# Side-chain changes in a nanobody against a winged helix-turn-helix regulator

The starting design is a 117-residue nanobody (VHH), modelled against a winged helix-turn-helix transcriptional regulator from Eubacteriales, possibly just one domain of that protein.

Target: MVIIYHLSESHVLRFSELKRKMPQITEANLTKELRTLEAYGLIHWEVYREVPPRVEYSLTSIGTKFIPVLEAFETWALEYEAAQIESQS

Starting nanobody: QVQLVESGGGLVQAGGSLRLSCAASGIISSITRMAWYRQDPGKQRALVARIYLSGYEEYDDSVKGRFTISRDNAKNTVHLQMNSLKPEDTAVYYCNAADSDTYEEYWGQGTQVTVSS

Co-folded model of the target and the binder:
């Protein structure tokens, strides 16, 4: 999910740029997350044939439309957390 | 290596239908998206429709509601059902597949679609 937010802010990012924005993630795990997001059609990649090859990632149309869903979930999660704190007073 | 073989192109009258098929062979386990592109004379190839492994479909606005992309994962084939064809749909159509492990893209040789008025 963090990947989707970074792509919404920057529109297009390379692997190295995503890695720098997420320094705690391993390259192997970043690759696996990107592959999963692509398999669901939330992101798209393009390869440019240069040396070394350059790969760029971007959101698909449905990937962009997922941002409001994530924001709504965050709002709900904050309300849930507040309700839990009140019930434990 | 992956090889793509297209079929189903041809001549059709406006308002008619065609079904394009593309079969992928070779080492295909990491093909996560397949697509159809078209090429007009003097222009770059343009996306017509794309389908992802999950079944999510994308379409160029000009073909929405008329064309349907589908994928048979067991046979590693992609189809483009082209309905309500117009003369402006005349082009060479190319099958495309992408490997997410190697970032390789594969292209077919193209199939001509010609729509007469």
């Amino acid at each position: 999910m963090v990947i989707i937010y970074h792509l919404s802010e920057s529109h297009v990012l390379r692997f190295s740029e995503l890695k720098r924005k997420m320094p705690q993630i391993t390259e192997a795990n970043l690759t696996k997350e990107l592959r999963t997001l692509e398999a669901y059609g939330l992101i798209h990649w393009e390869v440019y044939r240069e040396v070394p090859p350059r790969v760029e990632y971007s959101l698909t149309s449905i990937g962009t439309k997922f941002i409001p869903v994530l924001e709504a979930f965050e709002t709900w999660a904050l309300e849930y957390e507040a309700a839990q704190i009140e019930s434990q007073s | 290596q992956v090889q793509l073989v297209e079929s189903g192109g041809g001549l059709v009258q406006a308002g008619g239908s065609l079904r394009l098929s593309c079969a992928a062979s070779g080492i295909i386990s990491s093909i996560t998206r397949m697509a159809w592109y078209r090429q007009d004379p003097g222009k770059q190839r343009a996306l017509v429709a794309r389908i992802y492994l999950s079944g999510y479909e994308e379409y160029d606005d000009s073909v929405k509601g008329r064309f349907t992309i589908s994928r048979d994962n067991a046979k590693n084939t992609v189809h483009l059902q082209m309905n309500s064809l117009k003369p402006e749909d005349t082009a060479v159509y190319y099958c495309n597949a992408a490997d997410s492990d190697t970032y390789e893209e594969y292209w077919g040789q193209g199939t001509q679609v010609t729509v007469s008025s």

Numbering runs sequentially along each chain and follows no antibody scheme. Every structure and binding outcome here is computed, and nothing has been measured.

The nanobody lies across helical and strand surfaces of the target. In CDR1, Thr32 and Arg33 engage target Glu38, and Arg33 also reaches target Trp45. CDR2 covers the target's Glu38 to Gly41 stretch and Ile62. CDR3 meets target Arg35 and the strand residues Trp45, Val55 and Tyr57, with its Glu105 near target Glu46.

Each round is compared with the template, meaning the best design so far.

## Round 1: Y52F and L53F

Y52F and L53F together send computed binding sharply down. In the template's CDR2, Tyr52 rests against target Glu38 and Gly41, and Leu53 against target Ala39. The variant has no reliable pose, so its contacts cannot be read. Either the missing hydroxyl at 52 or the added bulk at 53 could be responsible.

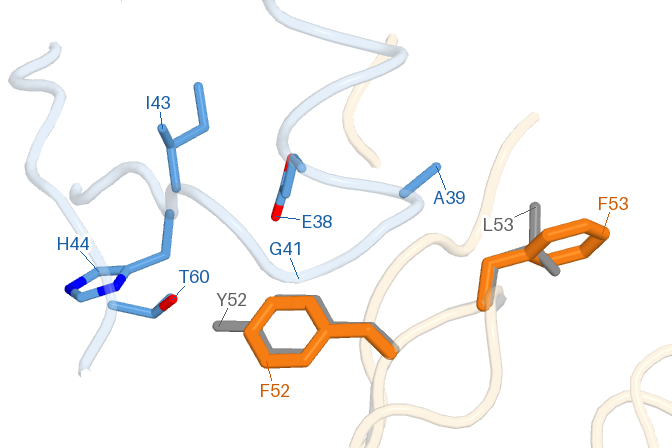
Y52F and L53F near target Glu38, Ala39 and Gly41, with old side chains in gray, new ones in orange and target residues in blue. Throughout, dashed lines are the polar contacts of just the one model drawn; the description keeps to bonds found in a majority of the models.

## Round 2: R50Y and E58F

With R50Y and E58F, the modelled interaction gets much weaker. Binder Arg50 only grazes target His44, and binder Glu58 is at the fringe of target Thr60 and Ser61. Two charged residues become aromatic and the model no longer settles on a pose, a loss that such slight contacts do not explain.

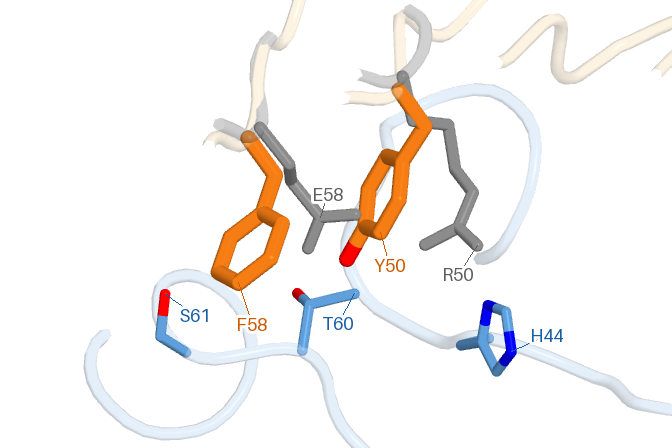
R50Y and E58F beside target His44, Thr60 and Ser61.

## Round 3: T32H and R50S

T32H plus R50S leaves predicted binding essentially unchanged. Binder His32 leans on target Glu38 where threonine made a hydrogen bond, and Ser50 has no steady contact. Binder Arg33 loses its salt bridge to Glu38 and its bond to the target Trp45 backbone, while binder Ser100 gains hydrogen bonds to target Arg35 and Trp45. These shifts may roughly cancel.

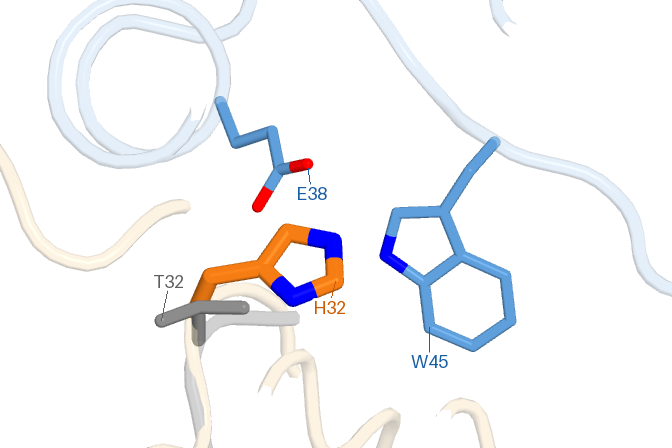
T32H with target Glu38 and Trp45.

## Round 4: R50N and Y52L

The R50N and Y52L variant is far less likely to bind, by the model, and cannot be placed with confidence. Binder position 50 has just accepted serine, so suspicion leans toward the loss of Tyr52. Leucine lacks the flat ring that lies against target Glu38 and Gly41, though neither substitution is tested alone.

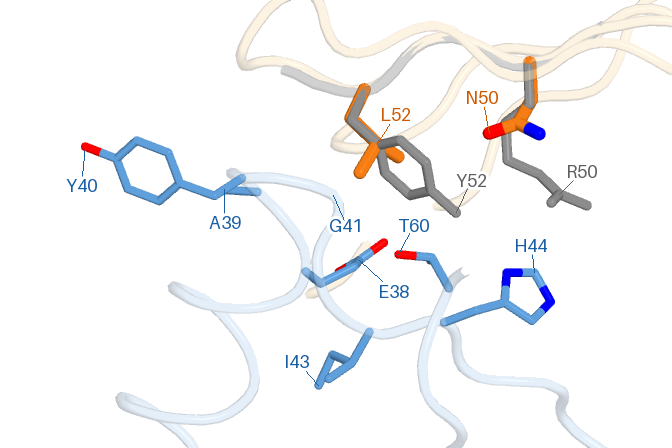
Y52L and R50N laid onto the earlier design's pose, near target Glu38, Gly41 and His44.

## Round 5: A98L, Y103K and E105N

Combining A98L, Y103K and E105N greatly reduces predicted binding. In the template, binder Ala98 touches target Trp45, while Tyr103 covers target Trp45, Val55 and Tyr57 and hydrogen-bonds to the last. No dependable pose remains. Lysine may suit that nonpolar patch poorly, or leucine may crowd it, and any benefit from neutralizing binder Glu105 is hidden.

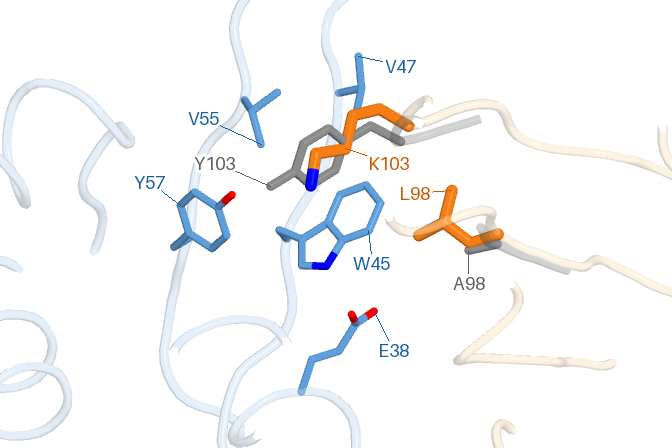
Y103K and A98L among target Trp45, Val55 and Tyr57.

## Round 6: A98G and E105L

A98G with E105L improves predicted binding. Binder Glu105 holds a negative charge close to target Glu46, whereas Leu105 removes that pairing and packs against target Trp45 and Val47. Gly98 keeps only a faint contact with Trp45. Trading repulsion for hydrophobic contact is a plausible explanation, although the glycine may contribute by making room. This variant becomes the template.

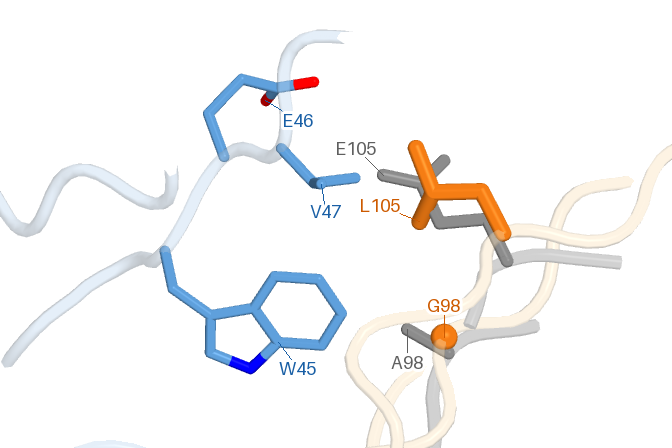
E105L and A98G next to target Trp45, Glu46 and Val47.

## Round 7: T32Y and R50Y

Computed binding holds about level with T32Y and R50Y, so the template stays. Binder Tyr32 gives up the hydrogen bond to target Glu38 but spreads over target Arg35, Glu38 and Ala39. Binder Arg33 loses its hold on target Trp45, while Ser100 gains a hydrogen bond there. Tyr50 makes no lasting contact, and its tolerance here hints that E58F mattered in round 2, though the backgrounds differ.

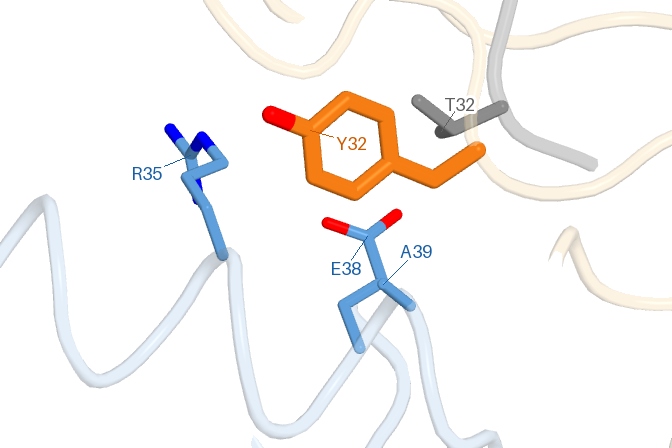
T32Y alongside target Arg35, Glu38 and Ala39.

## Round 8: S54D and D101A

The pairing of S54D and D101A is computed to be strongly unfavorable. Binder Ser54 hydrogen-bonds to the backbone of target Ala39 and touches Tyr40, while binder Asp101 forms a salt bridge with target Arg35. The variant has no convincing pose. Aspartate may be repelled by backbone carbonyl oxygens, and alanine cannot pair with arginine, so either could be costly.

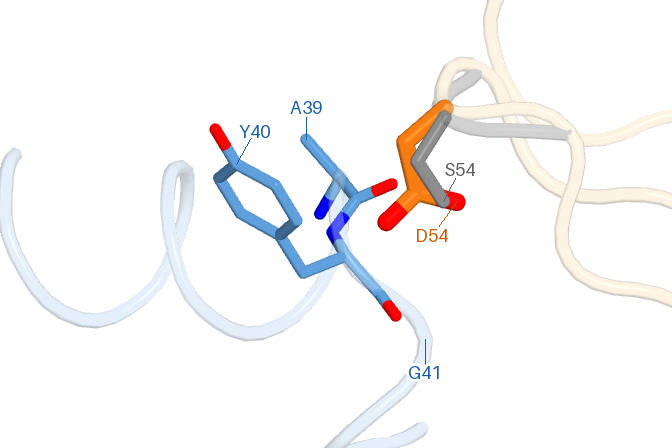
S54D laid onto the earlier design's pose, by target Ala39, Tyr40 and Gly41.

## Round 9: S54G and Y103V

S54G and Y103V make no real difference to predicted binding, and neither is kept. Binder Gly54 retains the backbone-to-backbone bond with target Ala39 while losing serine's other contacts. Val103 still touches target Trp45 and Val55 but no longer reaches Tyr57. New packing by binder Thr32 and Ser100 on target Arg35, and Tyr56 on target Gly41, may compensate.

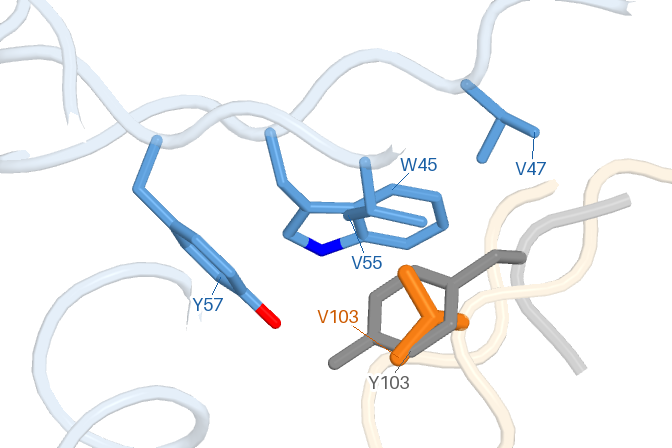
Y103V facing target Trp45, Val55 and Tyr57.

## Round 10: R50K and Y56E

After R50K and Y56E, computed binding goes down steeply and no trustworthy pose emerges. Lysine preserves the charge of binder Arg50, which only brushes target His44. The likelier cause is the replacement of binder Tyr56, since a charged glutamate is a poor partner for the hydrophobic target Ile62.

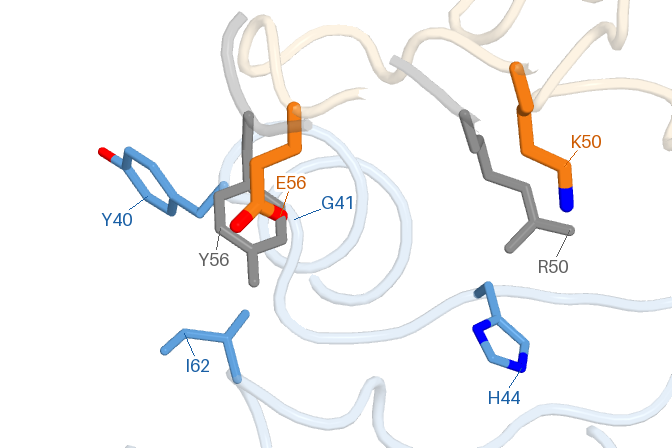
Y56E and R50K near target His44 and Ile62.

## Round 11: T32H, R33F and L53T

T32H, R33F and L53T make the modelled interaction far weaker. Binder Arg33 lies against target Trp45 and donates a hydrogen bond to its backbone, which a phenylalanine side chain cannot do. Threonine also offers target Ala39 less nonpolar surface than binder Leu53. With no clear pose the causes stay entangled, though T32H is tolerated in round 3.

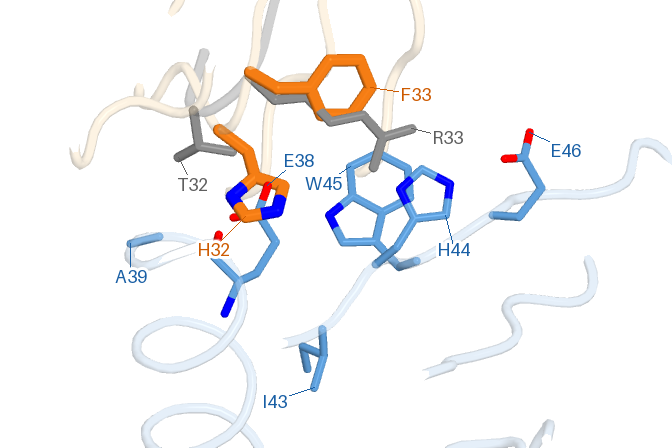
T32H and R33F laid onto the earlier design's pose, near target Glu38 and Trp45.

## Round 12: I28V and R33H

Predicted binding is heavily reduced by I28V and R33H, and the model finds no secure placement. Binder Ile28 has no steady target contact, which points toward position 33. Histidine is shorter than arginine and usually neutral, so it may fail to reproduce the contacts with target Trp45.

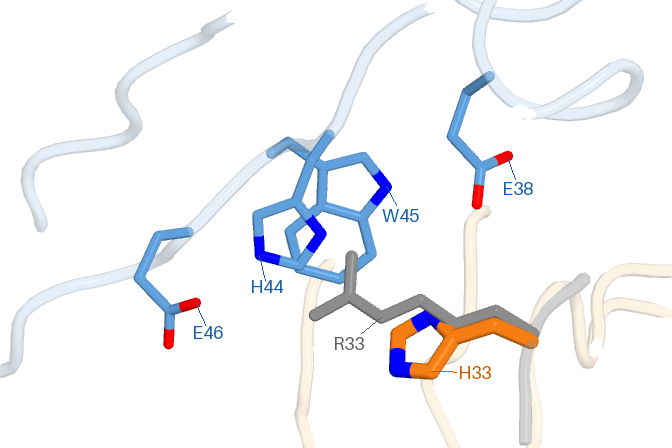
R33H laid onto the earlier design's pose, beside target Glu38, His44 and Trp45.

## Round 13: I28V, E57A and D101E

With I28V, E57A and D101E, computed binding goes up. Binder Glu101 keeps the salt bridge to target Arg35 and adds packing against it, plausibly through its extra methylene. Binder positions 28 and 57 make no steady contact before or after, but indirect effects remain possible. Binder Arg33 also picks up target His44, and Tyr56 picks up target Gly41.

All three substitutions enter the template. The presence of I28V here strengthens the case against R33H in round 12.

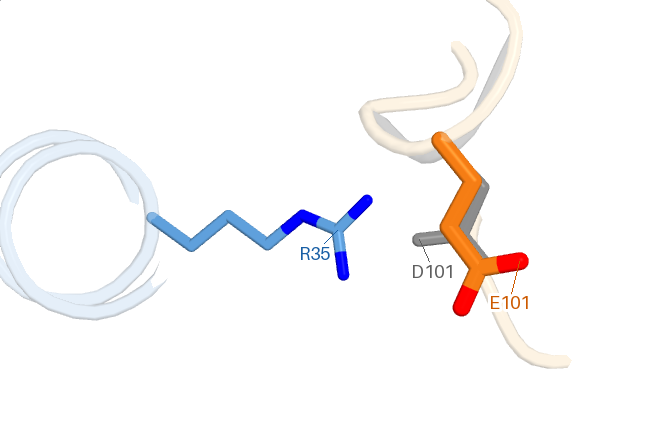
D101E with target Arg35.

## Round 14: L53N and Y103R

L53N and Y103R yield a design that is less likely to bind, by the model. Binder Asn53 keeps leucine's backbone bond and packing with target Ala39. Arg103 touches target Trp45 and Val55 but loses both contacts with Tyr57. Valine also gives up Tyr57 in round 9 without a net cost, so the added charge at 103 or the polarity at 53 may better explain the decline.

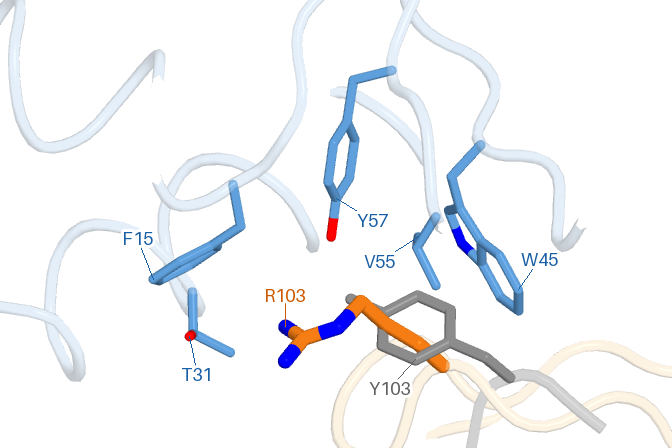
Y103R among target Trp45, Val55 and Tyr57.

## Round 15: R50Y, Y52V and Y103A

Together, R50Y, Y52V and Y103A are computed to be highly unfavorable. In this template, binder Arg50 rests on target His44, and Tyr52 hydrogen-bonds to it while touching target Glu38, Gly41 and Thr60. Binder Tyr103 still covers the strand patch. Shrinking both tyrosines probably removes too much contact surface, but no reliable pose is available to confirm that.

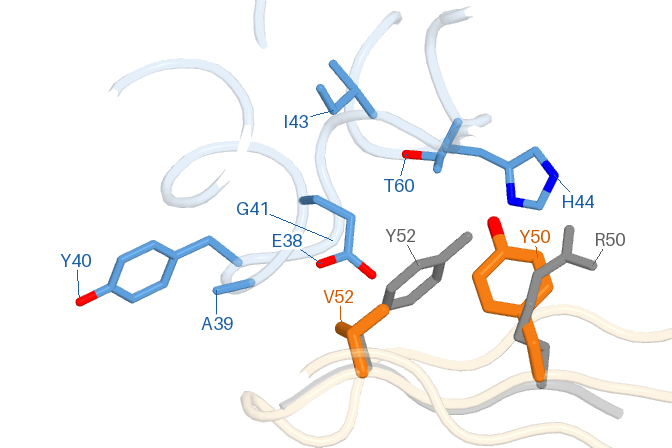
Y52V and R50Y near target Glu38, Gly41, His44 and Thr60.

## Round 16: R33L and L105M

The modelled interaction gets weaker with R33L and L105M. Binder Leu33 only skims target Glu38 and His44, losing arginine's packing and backbone hydrogen bond at target Trp45. Binder Met105 stays on Trp45 but lacks leucine's contact with target Val47. Both substitutions thin the coverage of the same strand, and either could account for the drop.

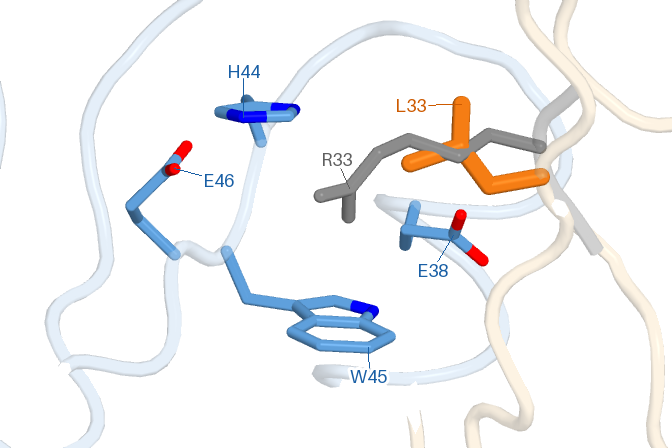
R33L beside target Glu38, His44 and Trp45.

## Round 17: T32S and S100D

T32S and S100D improve predicted binding, and both are kept. Binder Ser32 preserves the hydrogen bond to target Glu38, with less packing. Where binder Ser100 makes only glancing contacts, Asp100 forms a salt bridge and a backbone hydrogen bond with target Arg35 and packs against both Arg35 and Trp45.

These gains seem to outweigh Asp100's proximity to the like-charged Glu38, although the serine's share is unknown. Binder Arg33 and Tyr52 also lose contacts with target His44, as does Tyr56 with target Gly41.

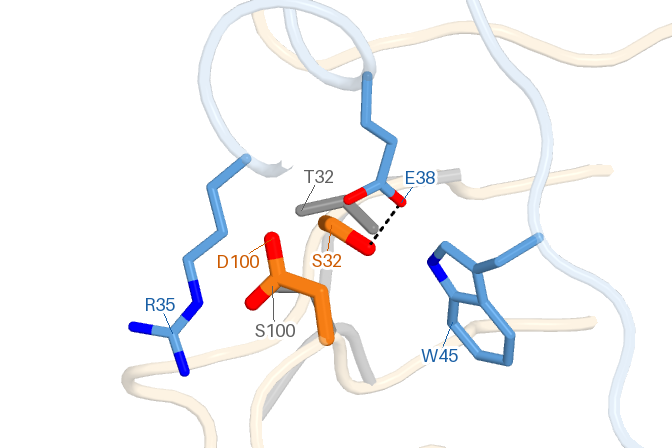
S100D and T32S with target Arg35, Glu38 and Trp45.

## The final design

The round 17 variant is the best overall, carrying I28V, T32S, E57A, A98G, S100D, D101E and E105L. Its predicted binding is greatly improved over the start, with moderate confidence in the modelled interface. Binder Asp100 now supplies the salt bridge to target Arg35, while Glu101 packs against that arginine.

Final nanobody: QVQLVESGGGLVQAGGSLRLSCAASGIVSSISRMAWYRQDPGKQRALVARIYLSGYAEYDDSVKGRFTISRDNAKNTVHLQMNSLKPEDTAVYYCNAGDDETYELYWGQGTQVTVSS

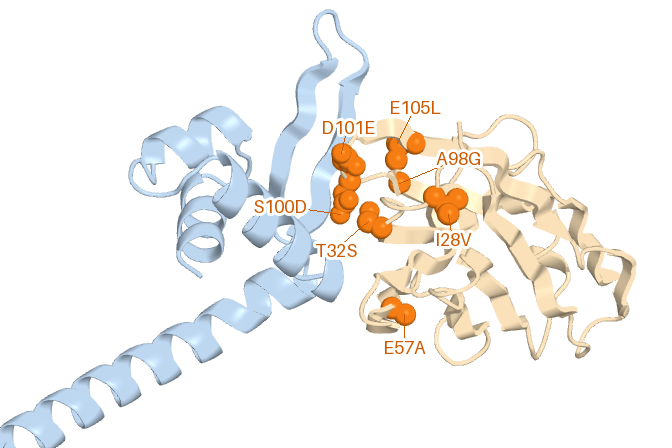
The whole final complex, with the target in pale blue, the binder in pale orange and side chains that differ from the start as orange spheres.

## What this target wants from a binder

Because substitutions come in groups, these preferences are inferences. The predictions favor acidic residues at binder positions 100 and 101, facing target Arg35. On the strands, they favor leucine at 105 against target Trp45 and Val47, alongside a small residue at 98. Position 103 suits an uncharged residue that covers target Trp45 and Val55, with tyrosine also reaching target Tyr57.

They also favor keeping binder Arg33 for target Trp45, Tyr52 over target Gly41, Leu53 on target Ala39 and Tyr56 on target Ile62. A small, neutral residue at 54 preserves the backbone bond to Ala39. Binder positions 32 and 50 look more forgiving.

By the model, the things to avoid are a negative charge near target Glu46, acids at binder 54 or 56, basic residues at 103, and replacement of Arg33, Tyr52 or Leu53.